# A minibinder against the Panacea domain protein of Thermotoga petrophila

The binder covered a surface made of helices and loops on the antitoxin SocA-like Panacea domain-containing protein from Thermotoga petrophila. An aromatic loop lay toward one side, a loop with acidic residues and a histidine toward the other, and a lysine-bearing helix between them.

Target sequence: MRKTYEVIRAILRKTGPILKTKLLKLLFLVDYYAIKKIGKQITDLDYKKYFYGPYDKNFELVLNKMYVEGLIHTEEHIIEPGPFETGKINLSNEEKEILDEVLQKYGEMTLNEVLEEIYKLDEIKKYSLHSRIGSEKFEKNRNRPLVM

Starting binder: QLSRVLKFTDEDKEILRKIPREIVAEAKASGGKDIQKLLEKAKDLQKKEMDKLVKKYRASGKGSNDIVEEAAMQLGHEMEPELVDQLDAVAAQ

Predicted starting complex, target first:
């Protein structure tokens, strides 16, 4: 989804060069708080609970596509804005506010500090290893009272 | 001539890659029993060997501490989905 690109673009504009795995953990946190605040993810990433925290193996495909489009530059470990990364960030004000809060809270943390914070989240503790984060338990919650 | 790219040797990667192979072998031997216990065992073994790897490469001076940590975490994320797929296949038989 192009919104995944927009969140990555917005993060990189704020952080500059960032470790690849830290970028993914920040994306997870953006989507985590989006579920809590507006009932849905901003990105279309599909996170599972792995040994090193939330991960989606399709993340590499997203980065490869963005690299080919010139939206990012990478030398394997570090991701940074690419030569063609210009123009407006196409996120709503609400989505931008969620992103800004996540970056304010976690953006300056080290990779290990971010991972430690993720594992403190109650919703993450309850998932079995290798289950989808946002599985049936999150899906049941999406049918809850915002509609009622 | 330090690079912003760190590559672990094939020998170091093999130490870590033996873990999922051994865990899958245990799962096959048990007929797919106690998969979650085997996953926790794999997690513990991988953590121990990955901590050693990180310590080794930090001491070598071949990359910054952040790059060593990132490279280690990437390796873990590459290995783990394959382990899960293999254990799912054992459980299905």
């Amino acid at each position: 989804m192009r919104k995944t690109y927009e969140v990555i673009r917005a993060i990189l504009r704020k952080t500059g060069p960032i470790l690849k795995t830290k970028l993914l953990k920040l994306l997870f946190l953006v989507d985590y708080y989006a579920i809590k605040k507006i009932g849905k993810q901003i990105t279309d990433l599909d996170y599972k609970k792995y040994f090193y925290g939330p991960y989606d193996k399709n993340f590499e495909l997203v980065l490869n596509k963005m690299y080919v489009e010139g939206l990012i530059h990478t030398e394997e470990h570090i991701i940074e804005p690419g030569p063609f990364e210009t123009g407006k960030i196409n996120l709503s004000n609400e989505e931008k506010e969620i992103l800004d809060e996540v970056l304010q809270k976690y953006g300056e943390m080290t990779l290990n500090e971010v991972l430690e914070e993720i594992y403190k989240l109650d919703e993450i503790k309850k998932y079995s290893l290798h289950s989808r984060i946002g599985s049936e338990k999150f899906e049941k919650n999406r049918n809850r009272p915002l509609v009622m | 001539q330090l690079s912003r790219v760190l590559k672990f040797t094939d020998e170091d990667k093999e130490i870590l890659r033996k873990i999922p192979r051994e865990i899958v072998a245990e799962a096959k031997a048990s007929g797919g029993k106690d998969i979650q216990k085997l996953l926790e065992k794999a997690k513990d073994l991988q953590k121990k060997e990955m901590d050693k790897l990180v310590k080794k490469y930090r001491a070598s001076g071949k990359g910054s501490n952040d790059i060593v940590e990132e490279a280690a975490m990437q390796l873990g994320h590459e290995m783990e989905p394959e382990l899960v797929d293999q254990l799912d296949a054992v459980a299905a038989q």

The binder's third helix made most of the contacts, its second helix lay against target F51, Y52 and H130, and its N-terminal loop ran beside target E75 to I78. All structures and binding changes here were computed predictions, not measurements. Each trial was built on the best design so far and compared with it.

## The N-terminal loop and the third helix

Trial 1 combined V5A+A42P. Binder V5 had rested against target E75, while A42 in the second helix only grazed target F51. The pair ranked far worse, and the model could not place the binder reliably. Proline may have disrupted the helix, but its effect could not be separated from that of shortening the valine.

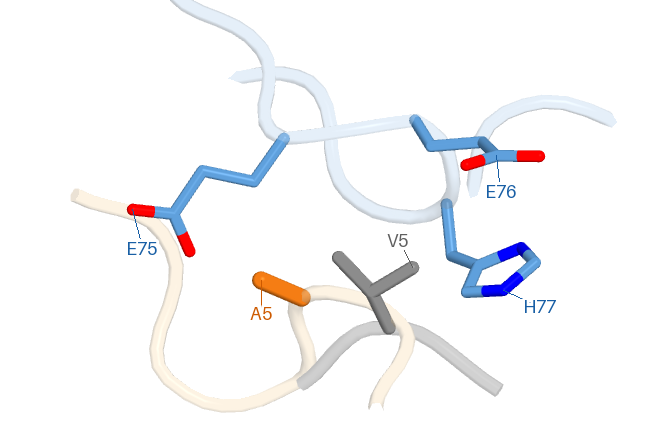
V5A near target E75, E76 and H77, with the variant laid onto the earlier pose, the old side chain gray, the new one orange and target residues blue. Throughout, dashed lines are the polar contacts of just the one model drawn; the description keeps to bonds found in a majority of the models.

Trial 2 made M73L in the third helix, where methionine touched target T21, Y52 and L111. The ranking was essentially unchanged, and methionine stayed. Leucine reached the same three residues, suggesting that either hydrophobic side chain could fill this patch.

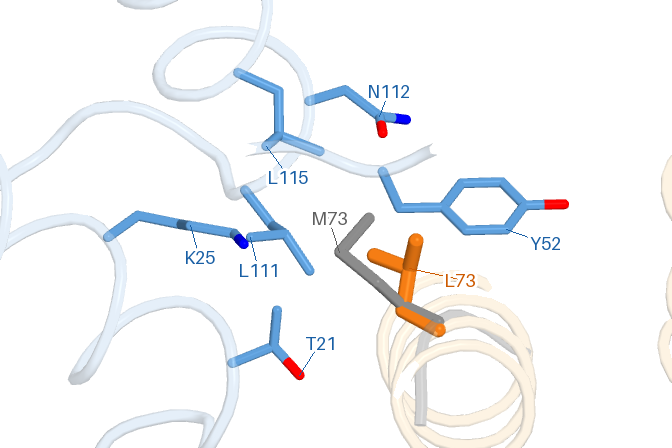
M73L among target T21, Y52, L111 and their neighbors.

In trial 3, I67Q replaced a third-helix isoleucine that lay against target H77 and I78. The calculation disfavored it. Glutamine found no lasting partner, and the N-terminal loop rearranged its contacts: binder L2 gained some, but L6 lost its backbone hydrogen bond to target H77. The nonpolar isoleucine probably helped seat both helix and loop.

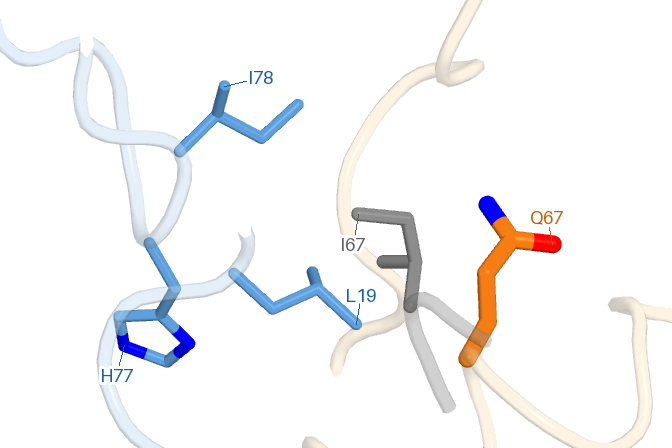
I67Q beside target L19, H77 and I78.

Trial 4 changed two third-helix glutamates with E69Q+E80Y. Binder E69 had hydrogen-bonded to target N112, while E80 sat among target Y50, F51 and H130, bonding to H130 and the F51 backbone. This variant ranked worse. Q69 scarcely reached target N112, and Y80 retained only a contact with target F51. Lost hydrogen bonds at either position could have been responsible.

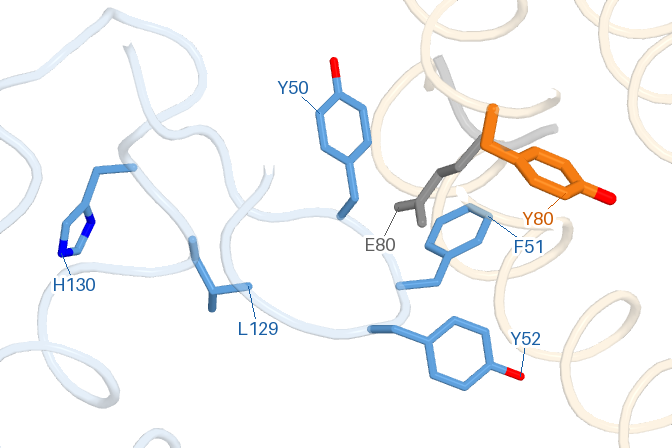
E80Y with target Y50, F51, Y52, L129 and H130.

Trial 5 introduced L6F+E70L. Binder L6 had made the backbone bond to target H77. E70 had nestled among target L19, K20, T21 and H77, hydrogen-bonding to both the side chain and backbone of T21. The calculation strongly disfavored the pair and gave no dependable binding arrangement. A leucine side chain cannot accept those bonds, which was a plausible cause, although L6F may have contributed.

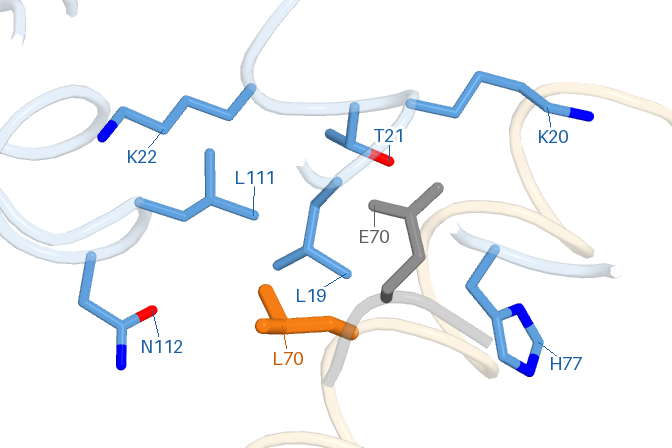
E70L with nearby target residues, including L19, K20, T21 and H77.

Trial 6 paired R4N+K43F. Binder R4 in the loop had touched target I78, and K43 in the second helix had touched target F51. The result ranked about level, so neither was kept. N4 just brushed target H77, F43 lay against target L129 and H130, and binder K47 replaced Q46 against target F51. These flanking contacts seemed fairly interchangeable.

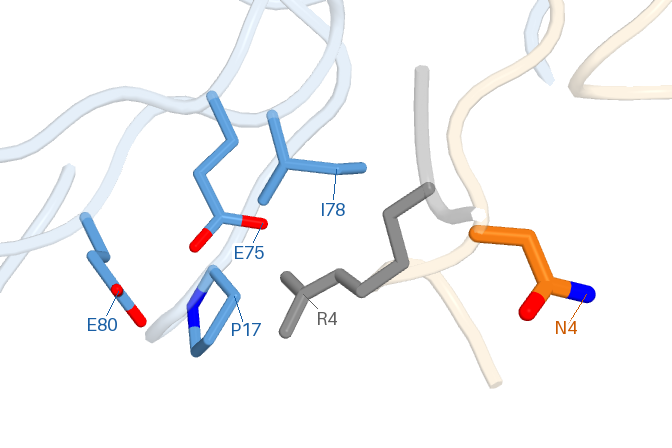
R4N with target P17, E75, I78 and E80.

Trial 7 made E70Y+M73I, altering the glutamate bonded to target T21 and the methionine against target T21, Y52 and L111. It ranked far worse. Y70 touched target L19 and L111, and I73 touched target Y52 and L111, so neither held T21. The binder's L6 backbone bond also disappeared. As in trial 5, losing the glutamate's hydrogen bonds was a likely cost, though it was not tested alone.

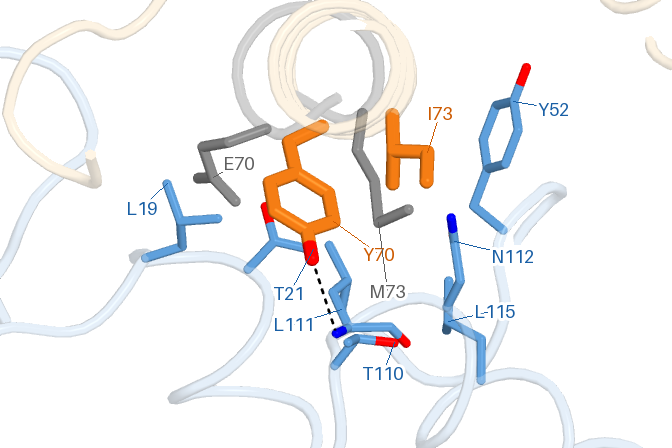
E70Y+M73I with target residues including L19, T21, Y52 and L111.

## The aromatic loop and the binder's N-terminus

Trial 8 made P81D, replacing a third-helix proline that leaned on target Y50. It ranked better and was carried forward. Aspartate kept that contact, added a hydrogen bond to target Y50 and reached target K57. The second helix also gained contacts with target F51 and L129, although binder H77 lost those with target K25 and Y52. The new bond near a positive lysine may have helped, as may removing proline from a helix.

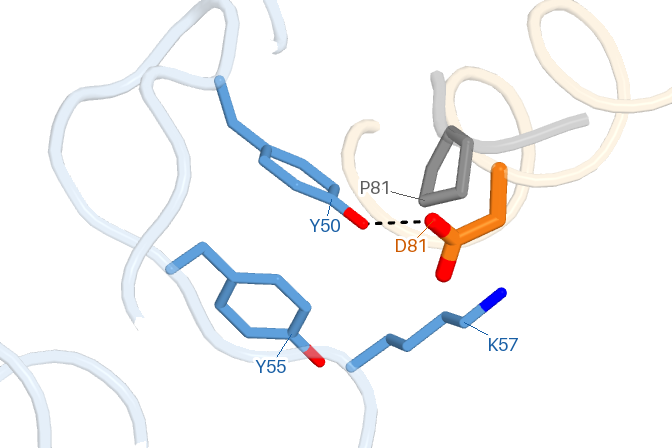
P81D beside target Y50, Y55 and K57.

Trial 9 tried R4S+E40I. Binder R4 by then only skimmed target H77 and I78, and E40 in the second helix touched target L129. The calculation had no clear preference, and both were dropped. S4 hydrogen-bonded to target E75, while I40 hardly reached target L129 and binder Q74 lost its bond to the target E76 backbone. Gains and losses may have canceled.

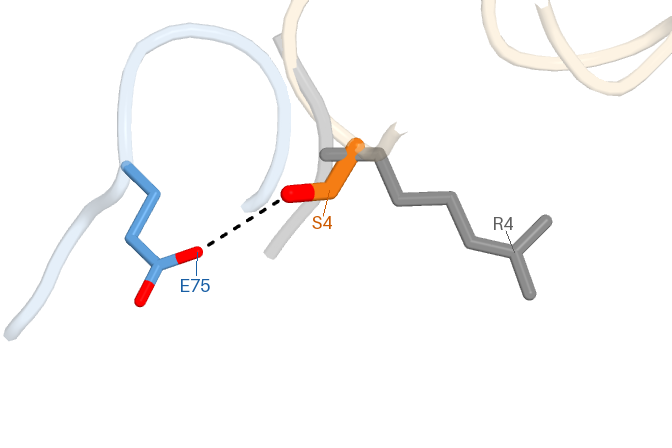
R4S next to target E75.

Trial 10 combined K7F+D81E. Binder K7 in the loop had formed a salt bridge with target E76, and D81 had engaged target Y50 and K57. The combination was disfavored. F7 had no stable contact, E81 retained only target K57, and the binder's L6 backbone bond was lost. Glutamate was perhaps too long to bond to target Y50, but the disturbed loop offered an equally reasonable explanation.

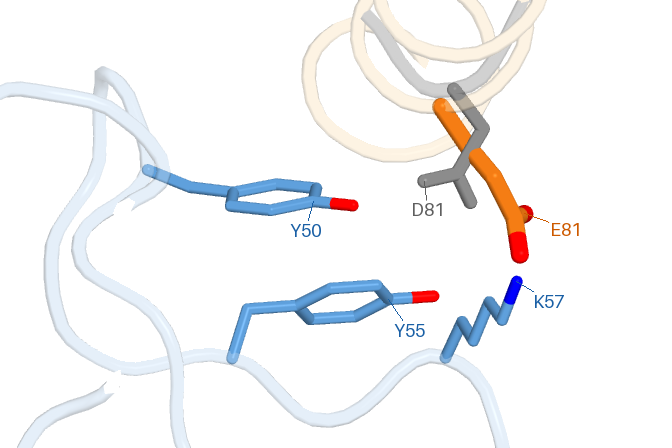
D81E with target Y50, Y55 and K57.

Trial 11, Q1M, changed the binder's first residue, which had no persistent contact with the target. The ranking barely moved, and glutamine stayed. Methionine found no partner either, consistent with a chain end outside the interface.

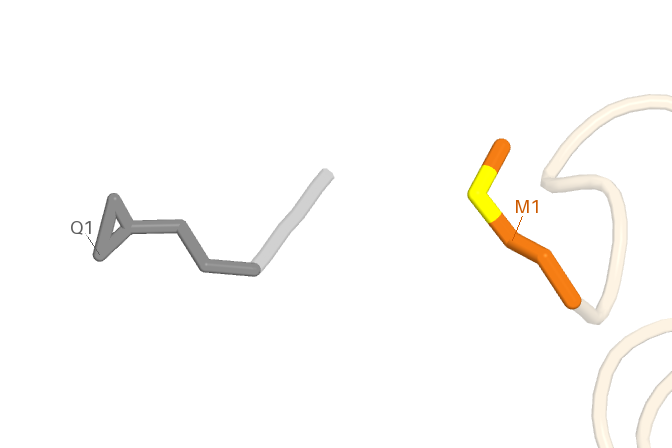
Q1M with the old binder laid onto the new pose and no target residue close enough to draw.

Trial 12 made E80H alone, at the glutamate that touched target Y50 and bonded to target H130 and the F51 backbone. It ranked about the same and was not adopted. Histidine reproduced those contacts, including both hydrogen bonds, although binder Q74 lost its bonds elsewhere. Position 80 therefore seemed to depend more on reach and hydrogen bonding than on negative charge.

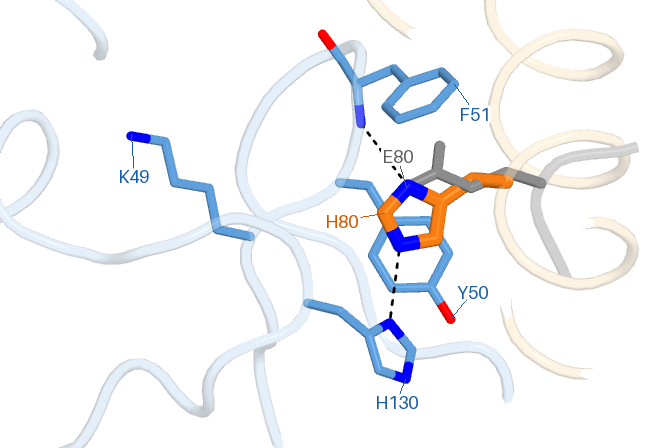
E80H among target K49, Y50, F51 and H130.

## The middle of the third helix and its flanks

Trial 13 introduced P20T+H77Y. Binder P20 in the first helix had no regular target contact, while binder H77 touched target Y50 and Y55. The calculation favored the pair, and both were kept. T20 remained off the interface. Y77 fitted among target T21, Y50, Y52 and Y55 and hydrogen-bonded to target K25 and the Y52 backbone. A larger ring with a hydroxyl tip plausibly suited this aromatic site with polar partners, though a contribution from P20T could not be excluded.

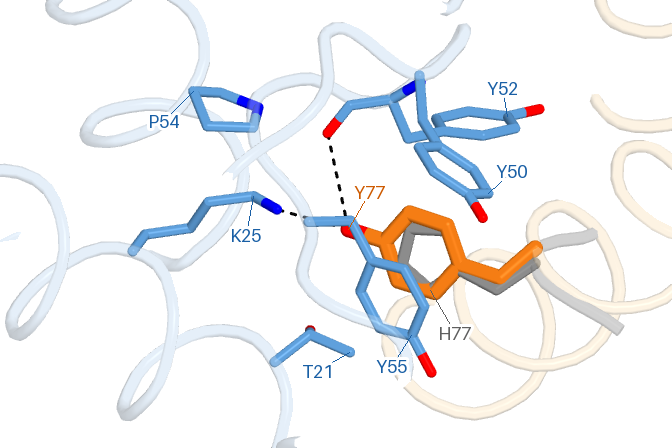
Binder H77Y among target T21, K25, Y50, Y52, P54 and Y55.

Trial 14 tested E69Q+E80M, again replacing the glutamates bonded to target N112 and to target F51 and H130. It ranked worse than the best design so far. Q69 lay against target L111 and N112, and M80 against target Y50, F51 and L129, but neither formed a hydrogen bond. Contact alone apparently did not compensate. Because trial 4 also contained E69Q, the cost could not be assigned to position 80.

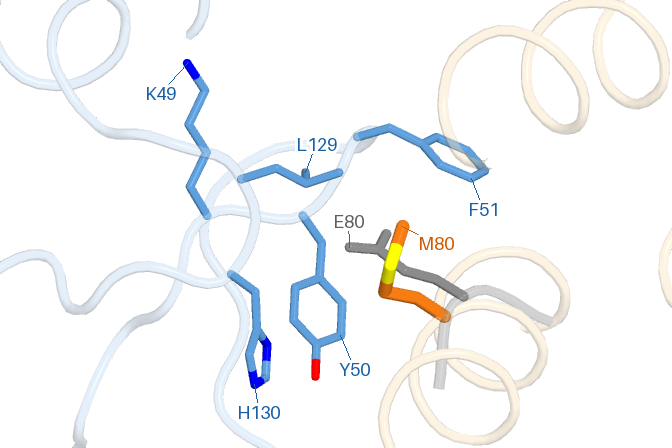
E80M with target K49, Y50, F51, L129 and H130.

Trial 15 made D44K+Q74E. Binder D44 in the second helix had no consistent target partner, and Q74 touched target K20 and hydrogen-bonded to target H77. This pair ranked better and was carried forward. K44 stayed out of contact, while E74 kept both interactions and added a salt bridge to target K20. That attraction may have outweighed the like charge of nearby target E76, although D44K could also have acted indirectly.

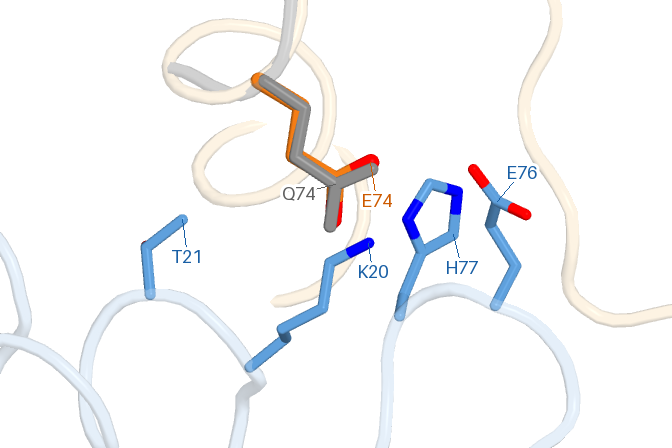
Q74E beside target K20, T21, E76 and H77.

Trial 16 combined V5T+E22K. Binder V5 now rested on target E76, and E22 in the first helix had no stable target contact. The calculation disfavored the variant. T5 only grazed target E75, E76 and H77, and binder K22 found no partner. Threonine resembles valine in shape but is more polar, so it may have loosened the loop. The contacts did not reveal what the charge reversal did.

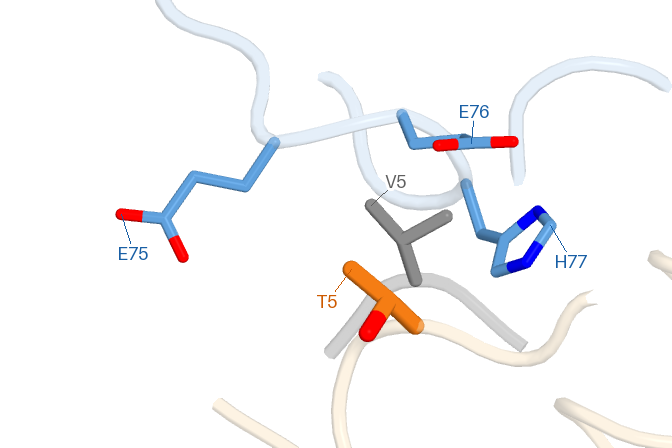
V5T near target E75, E76 and H77.

Trial 17 made I67F+E80N, changing the isoleucine against target H77 and I78 and the glutamate bonded to target F51 and H130. It ranked far worse. F67 touched target L19 and I78 but left target H77. N80 kept the bond to the target F51 backbone but lost target H130. The ring may have been too bulky, the asparagine too short, or both.

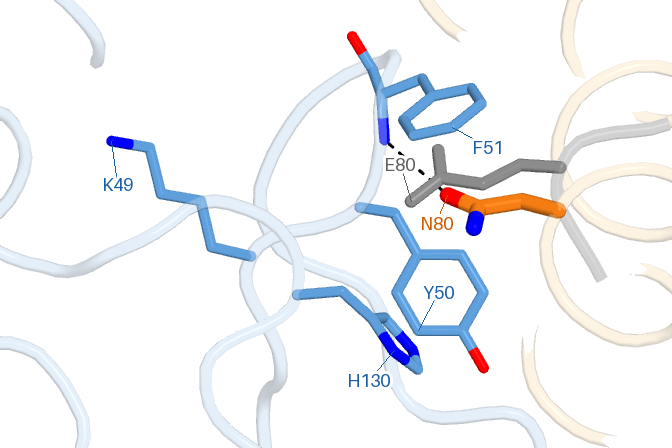
E80N among target K49, Y50, F51 and H130.

## The whole interface

The best design overall came from trial 15 and carried P20T+D44K+Q74E+H77Y+P81D. It ranked far better than the start, and its interface was predicted with confidence.

Final binder: QLSRVLKFTDEDKEILRKITREIVAEAKASGGKDIQKLLEKAKKLQKKEMDKLVKKYRASGKGSNDIVEEAAMELGYEMEDELVDQLDAVAAQ

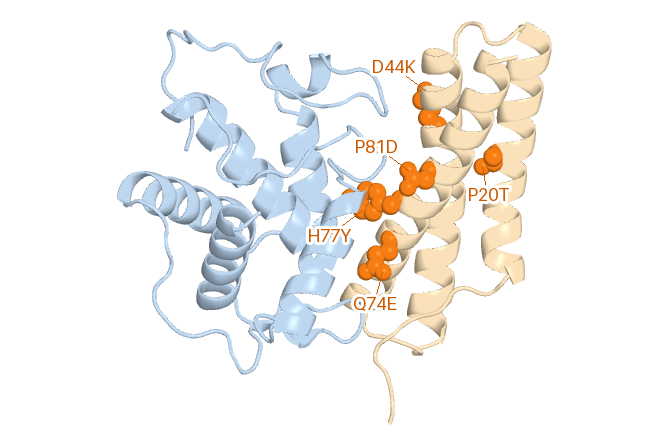
The final complex, with the target pale blue, the binder pale orange and side chains that differ from the start as orange spheres.

The predictions favored a third helix that combined close packing with well-placed polar groups. The preferred binder had glutamate at 70 bonding to target T21, glutamate at 74 pairing with target K20, tyrosine at 77 among the target's tyrosines, and aspartate at 81 bonding to target Y50. Of these, only the aspartate's benefit was isolated. Glutamate at 69 supplied a bond to target N112, and either glutamate or histidine at 80 bridged target F51 and H130.

For nonpolar support, the calculation favored isoleucine at 67, accepted methionine or leucine at 73, and appeared to prefer valine at 5 with the binder's L6 backbone bonded to target H77. Binder positions 1, 4, 40 and 43 tolerated the substitutions tried. The predictions argued against glutamine at 67 and, less directly because the substitutions came in pairs, against proline at 42, hydrophobic or aromatic replacements at 70, and side chains that gave up the hydrogen bonds at 69, 80 or 81.